User: The target is a protein-tyrosine-phosphatase from an Acetobacteraceae bacterium.

Target sequence: MTPSILFVCTGNICRSPLAEVAMRIEASKRGVTCDIDSAATGRWNLNEAPDCRAQNIIQKYHPEYLPYMQKLCSRQVSKQDFSRFTHIVALDQTHLNWLNKHKPLESKAKIISLLSYLPDIDEQEVPDPYFGSEKDFEYAWVLIEKACSKLATSVFRNKPLSSLQ

Starting minibinder: NLLEKKKKEAIAEAREVVKFKKENGDPIEPGPAGDELARLQRKLLKLKREFVEIGRKKGEDSKEFRDAKALARKLMREAN

Co-folded model of the target and the binder:
């Protein structure tokens, strides 16, 4: 089964777009094509581009991905997402609880916390940076980047590396 | 003061969102209930922006700003 991954946060303008880009970077490093997307639990910020402060993070650390990020458009999780994606990854506990509440009985999607891939740190959730400052976005990015690296190792580990010499 | 007044308005609106979700089953489907939930959530978001900005104007390292951020995050969790 080829992995397909959906990142979920509250509004789909700050944390989950960053996670989507972080995971796309990890897939690119490995030469893997993967269906990677993000969505919201709520309807706070529908049909919006990512927050400009999240875009500034990508411009700072991975400017080649800024055009990709600028085309993203916030949306709410739909029922079809539970059949489309093999992994649905929550950024905090409220997202995890919401996803488990709304998962259809027939869905085989694995619903998991992003920071469960970093078992050695004290943080269990990616803090919501929306009401914060640049420091809050930097902190969220550090957690997301590290966790996505581990997630990528986990979900791509059994895939043949046909081009590795 | 104005900051505390705005906090109280946001707390009341968060309670309305929670009540709506309990009464309507937390709708995620298109339709009137989902549209109303979206309206209530956007109203709450505006109120949170207002009191957080008042706190920010007291200084980025102020207790007022830290407390405003903490409350805004709490209300987001409760009303999501």
């Amino acid at each position: 089964m080829t992995p397909s991954i959906l990142f979920v946060c509250t509004g789909n303008i700050c944390r989950s777009p960053l996670a989507e880009v972080a995971m796309r970077i990890e897939a690119s490093k490995r030469g893997v094509t993967c269906d990677i997307d993000s969505a919201a639990t709520g309807r706070w910020n529908l049909n919006e581009a990512p927050d400009c402060r999240a875009q500034n993070i990508i411009q700072k650390y991975h400017p080649e991905y800024l055009p990709y990020m600028q085309k993203l458009c916030s949306r709410q999780v739909s029922k079809q997402d539970f059949s489309r994606f093999t992994h649905i990854v929550a950024l905090d506990q409220t997202h995890l609880n919401w996803l488990n509440k709304h998962k259809p009985l027939e869905s085989k999607a694995k619903i998991i916390s992003l920071l469960s891939y970093l078992p050695d740190i004290d943080e269990q959730e990616v803090p919501d940076p929306y009401f914060g400052s640049e420091k809050d976005f930097e902190y969220a990015w550090v957690l997301i980047e590290k966790a996505c690296s581990k997630l990528a190792t986990s979900v791509f580990r059994n895939k043949p590396l046909s081009s590795l010499q | 003061n104005l900051l505390e007044k705005k906090k109280k308005e946001a707390i009341a609106e968060a309670r309305e969102v929670v009540k709506f979700k309990k009464e309507n089953g937390d709708p995620i489907e298109p339709g009137p209930a989902g549209d109303e939930l979206a309206r209530l959530q956007r109203k709450l978001l505006k109120l949170k922006r207002e009191f957080v900005e008042i706190g920010r104007k007291k200084g980025e390292d102020s207790k007022e700003f830290r407390d405003a951020k903490a409350l805004a995050r709490k209300l987001m969790r409760e009303a999501n």

Model: All structures and outcomes here are computed predictions, not measurements, so real binding may differ.

User: With binder glutamine 41 to threonine and arginine 42 to tryptophan, is binding stronger or weaker?

Model: Much weaker, as predicted, so the starting design remains the parent. Binder Gln41, in helix 2, hydrogen-bonds to the backbone of target Arg43 and rests against target Trp44, while binder Arg42 only grazes both. The mutant has no reliable docked position, and this pair alone cannot show which mutation is responsible.

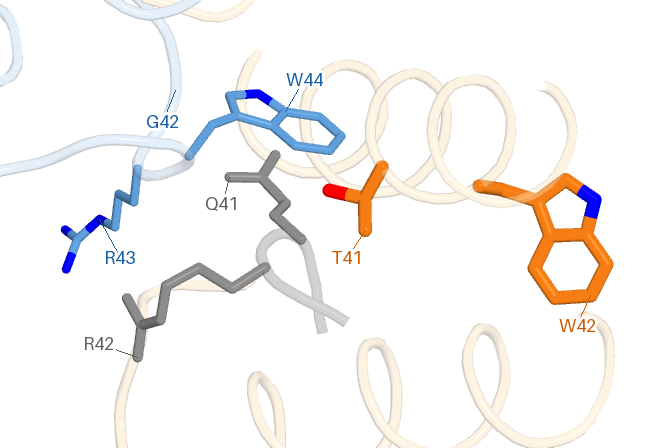
Glutamine 41 to threonine and arginine 42 to tryptophan, overlaid on the parent's pose, with old side chains gray, new ones orange, and target Gly42, Arg43 and Trp44 blue. Here and below, any dashes link polar atoms that lie close in one sampled model; the discussion ignores those that don't recur across predictions.

User: How does alanine 72 to leucine look for binding?

Model: Unremarkable, with predicted binding about unchanged, so the parent stays. Binder Ala72, in helix 3, sits against target Phe131, whereas leucine finds no lasting contact. Gains and losses elsewhere, including a new salt bridge from binder Asp26 to target Arg43, may cancel out.

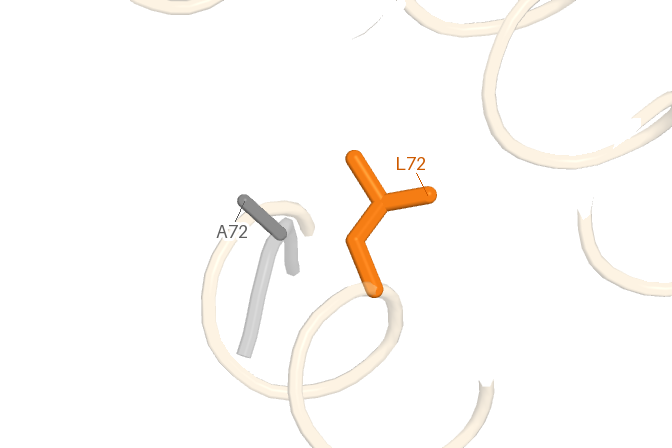
Alanine 72 to leucine, with the parent overlaid on the mutant's pose and no target residue near enough to draw.

User: With alanine 72 to phenylalanine, does the binder still hold on as well?

Model: No, it is expected to hold far less well, and it cannot be placed with confidence. A rigid aromatic ring may be too bulky for the space beside target Phe131, even though the more flexible leucine is tolerated.

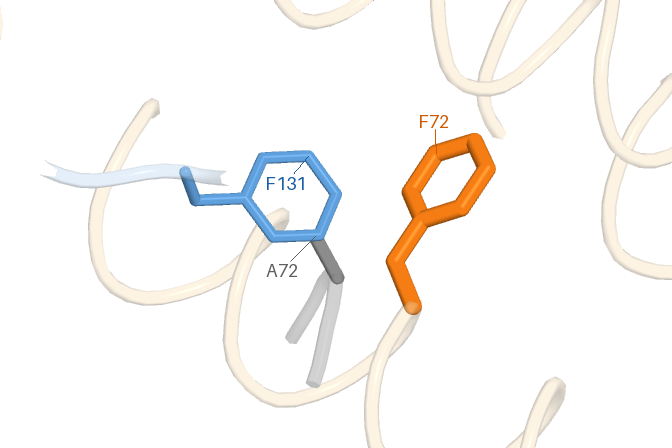
Alanine 72 to phenylalanine, beside target Phe131.

User: How does the arginine 42 to methionine mutant stack up against the parent?

Model: Far behind it in predicted binding, with no dependable bound arrangement. Binder Arg42 only brushes target Arg43 and Trp44, so its contacts do not explain the drop. Its charge or polarity may matter.

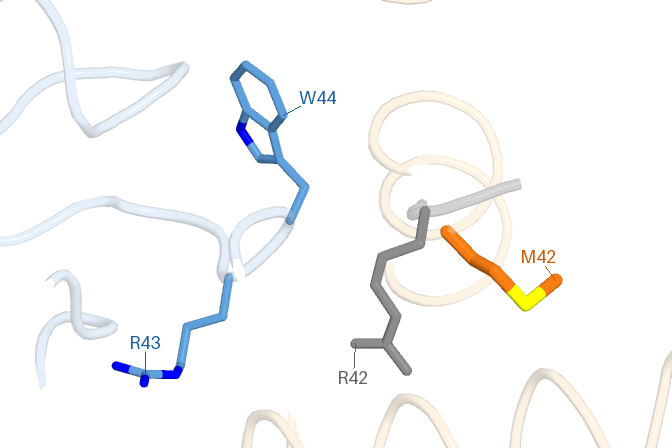
Arginine 42 to methionine, near target Arg43 and Trp44.

User: Briefly: glycine 34 to glutamate and binding?

Model: Impairs it severely in the prediction, leaving the docking uncertain. Binder Gly34, in helix 2, hydrogen-bonds through its backbone to target Arg43. Glutamate might seem a natural partner for arginine, but adding a side chain could obstruct that close approach.

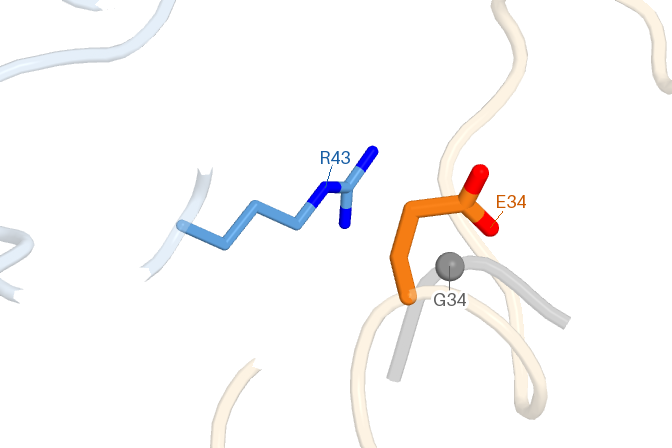
Glycine 34 to glutamate, overlaid on the parent's pose beside target Arg43.

User: Does alanine 38 to isoleucine reduce the binder's hold?

Model: No, the modelled hold is essentially unaffected, and the parent is kept. Either side chain lies against target Arg43 from helix 2. Any benefit of the larger one may be offset by lost contacts, including binder Gln41's hydrogen bond to that arginine's backbone.

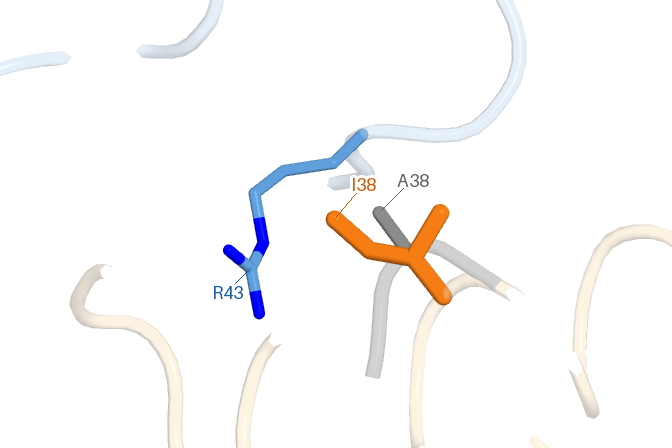
Alanine 38 to isoleucine, beside target Arg43.

User: Stronger or weaker with arginine 49 to methionine?

Model: Much stronger, by prediction, and this mutant becomes the parent. Binder Arg49, in helix 2, hydrogen-bonds to and leans on target Tyr130, while methionine only skims target Tyr130 and Phe131. Those contacts hardly explain the gain. A neutral side chain may better suit an aromatic patch with the target's positive Arg53 nearby. Elsewhere, binder Asp26 gains a salt bridge to target Arg43.

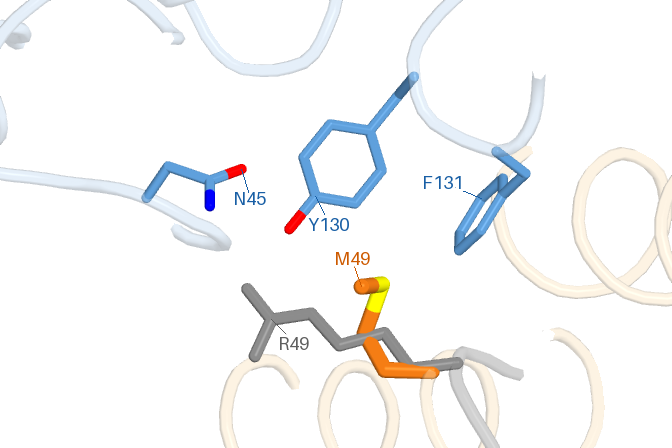
Arginine 49 to methionine, with target Asn45, Tyr130 and Phe131.

User: How does glycine 34 to lysine, together with arginine 42 to valine, look for binding?

Model: Poor; predicted binding deteriorates sharply, and no convincing complex emerges. In the parent, binder Gly34's backbone bonds to target Arg43, and binder Arg42 lightly touches target Trp44 and Asn45. Both positions are sensitive when mutated alone, so either mutation could be responsible.

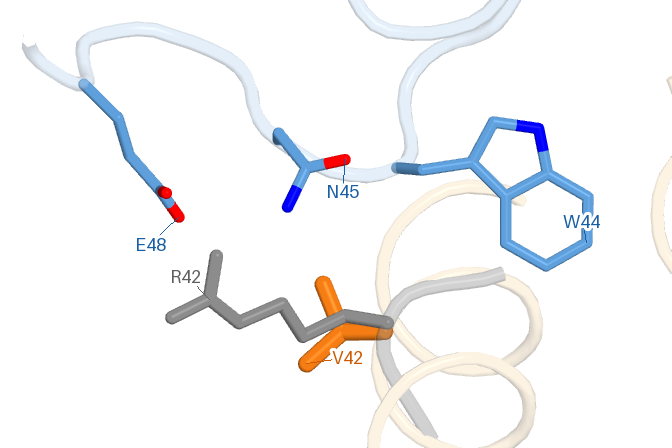
Arginine 42 to valine, overlaid on the parent's pose with target Trp44, Asn45 and Glu48.

User: With arginine 56 to asparagine and methionine 76 to asparagine, does the binder hold on as well as before?

Model: No, its computed hold is far weaker. Binder Arg56, in helix 2, barely reaches target Phe131, and its replacement keeps no regular contact. Binder Met76, in helix 3, nestles among target Thr10, Trp44 and Phe131, whereas asparagine merely grazes target Thr10 and Asp128. Losing that nonpolar packing is the likelier cause, though neither mutation is tested alone.

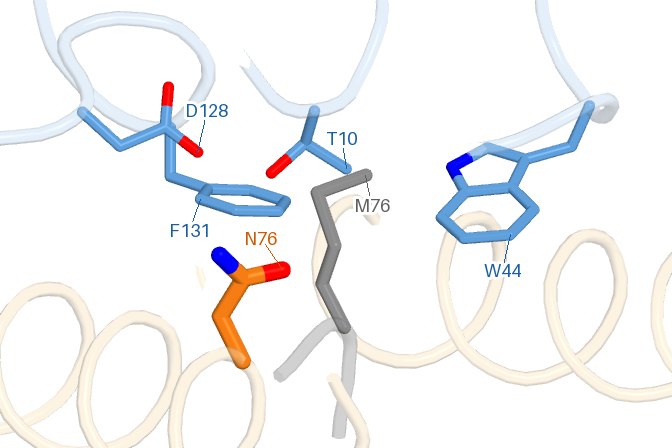
Methionine 76 to asparagine, with target Thr10, Trp44, Asp128 and Phe131.

User: Where does the alanine 72 to serine mutant stand against the parent?

Model: Far behind it in predicted binding, with no trustworthy placement. Serine is small, so bulk cannot be the whole story here. Its hydroxyl may be poorly accommodated against target Phe131. Taken with leucine and phenylalanine, this suggests a preference for a nonpolar side chain of limited size.

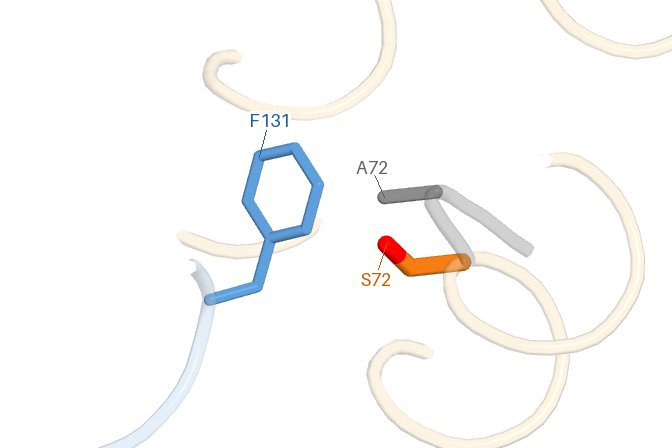
Alanine 72 to serine, beside target Phe131.

User: In short, what do leucine 44 to glutamine and arginine 73 to asparagine do to binding?

Model: They improve it in the prediction, and both pass into the parent. In helix 2, binder Leu44's packing against target Trp44 gives way to a hydrogen bond from glutamine. In helix 3, binder Arg73's hydrogen bond to the backbone of target Asp128 is lost, with asparagine just brushing Asp128 and Phe131. Binder Lys69 also gains a salt bridge to target Asp136. The new polar contacts may outweigh the losses, but neither mutation can be credited separately.

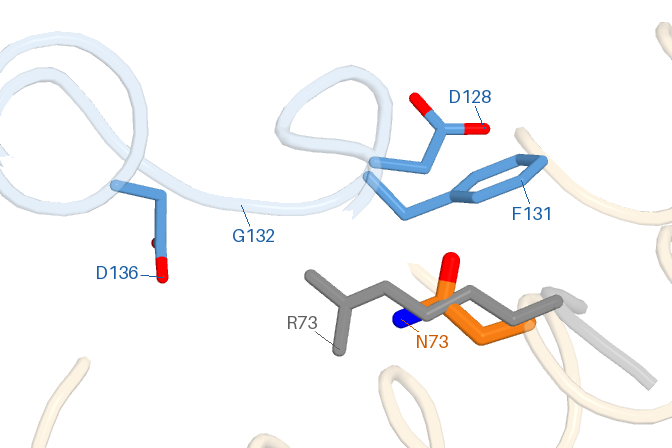
Arginine 73 to asparagine, with target Asp128, Phe131, Gly132 and Asp136.

User: Does lysine 48 to leucine loosen the hold on the target?

Model: No, the predicted hold becomes much firmer, making this the new parent. Both side chains press against target Phe131 from helix 2. Leucine probably covers the ring without the cost of shielding a charge from water. Binder Ala79 also regains contact with target Trp44, and binder Asn80 a hydrogen bond to target Thr41.

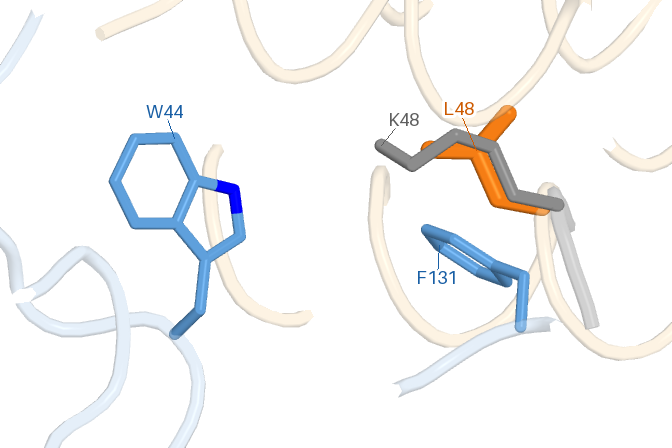
Lysine 48 to leucine, with target Trp44 and Phe131.

User: Is binding stronger or weaker with arginine 42 to lysine?

Model: Neither; it is predicted to be about equal, so arginine stays. Both make only glancing contact with target Arg43 and Trp44. Since lysine is tolerated and methionine is not, positive charge may be what counts here, although the contacts do not show why.

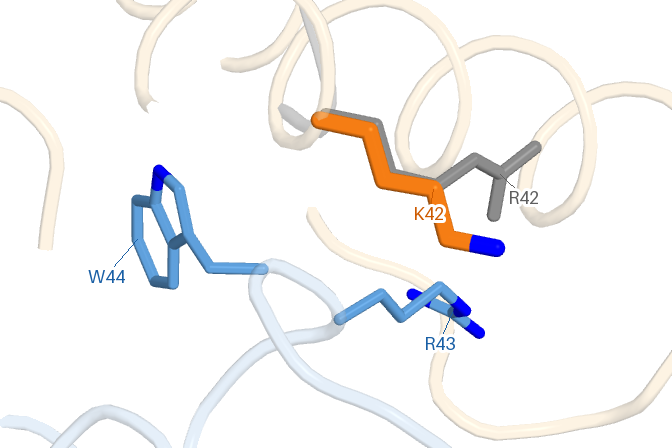
Arginine 42 to lysine, near target Arg43 and Trp44.

User: What is the outlook for glutamine 41 to phenylalanine?

Model: Poor; modelled binding deteriorates. Binder Gln41 lies against target Arg43 and Trp44, with hydrogen bonds to both. Phenylalanine keeps only the packing against Trp44, and binder Gln44 loses its hydrogen bond to that residue too. An aromatic ring apparently cannot replace this polar network.

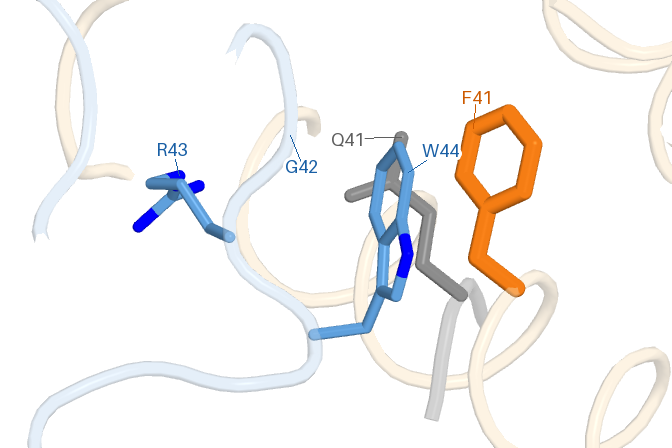
Glutamine 41 to phenylalanine, with target Gly42, Arg43 and Trp44.

User: Does the glutamate 60 to methionine mutant hold on as well as the parent?

Model: No, it is expected to hold much less well, and its position on the target is unresolved. Binder Glu60 sits in a loop and scarcely touches target Ser133, so direct contacts do not account for the result.

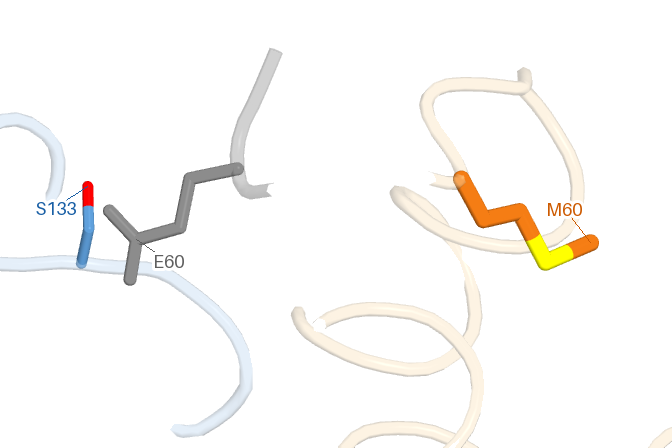
Glutamate 60 to methionine, overlaid on the parent's pose near target Ser133.

User: How does the alanine 79 to tryptophan mutant compare with the parent?

Model: Behind it in computed binding. Binder Ala79, in helix 3, tucks against target Trp44, but tryptophan makes no stable contact. Binder Asp26 also loses its interactions with target Trp98 and His102, suggesting that the large ring fits poorly and shifts the binder.

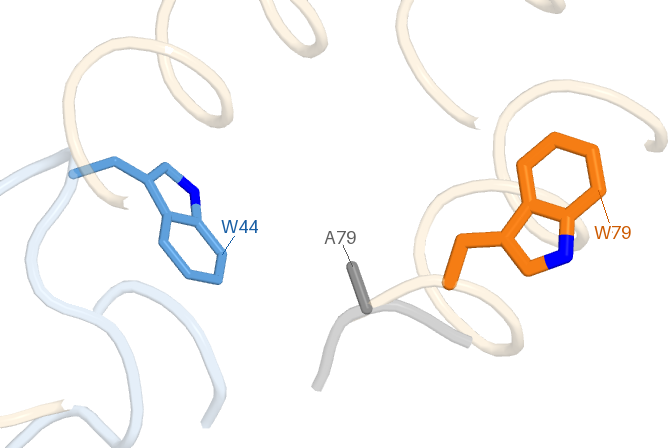
Alanine 79 to tryptophan, beside target Trp44.

User: Which design comes out best overall?

Model: The one combining leucine 44 to glutamine, lysine 48 to leucine, arginine 49 to methionine and arginine 73 to asparagine. It is predicted to bind far better than the starting design, with a confidently modelled interface.

Final sequence: NLLEKKKKEAIAEAREVVKFKKENGDPIEPGPAGDELARLQRKQLKLLMEFVEIGRKKGEDSKEFRDAKALANKLMREAN

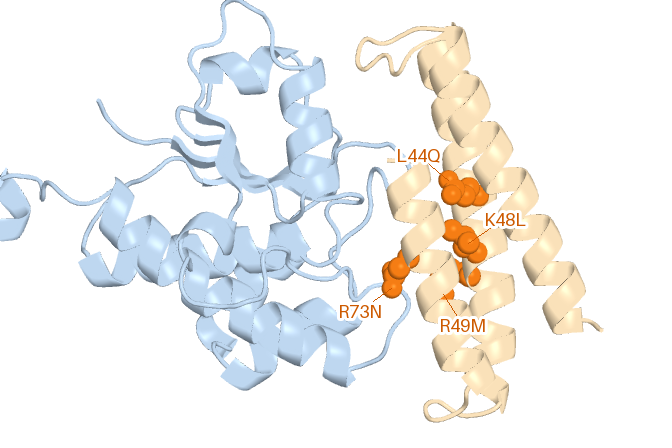
The whole final complex, with the target pale blue, the binder pale orange and the side chains that differ from the start as orange spheres.

User: What does this target want from a binder?

Model: The predictions favor nonpolar cover for the target's Trp44, Tyr130 and Phe131. In the final design, binder Leu45, Leu48, Met49, Val52, Ala72, Met76 and Ala79 supply most of it. The largest gains come from replacing positive side chains at binder positions 48 and 49 with leucine and methionine.

Around that patch, they favor polar partners. Binder Gln41 hydrogen-bonds to target Arg43 and Trp44, and binder Gln44 to that same tryptophan. Binder Asp26 engages target Trp98 and His102, and binder Asn80 bonds to target Thr10, Thr41 and Thr94. Salt bridges join binder Lys69 to target Asp136, and binder Arg77 to target Asp92 and Glu125.

On the binder, the predictions also favor keeping glycine at 34, arginine or lysine at 42, and glutamate at 60, although these make little contact in the final complex. They disfavor the aromatic replacements tried at 41, 72 and 79, serine at 72, and probably a short polar side chain at 76.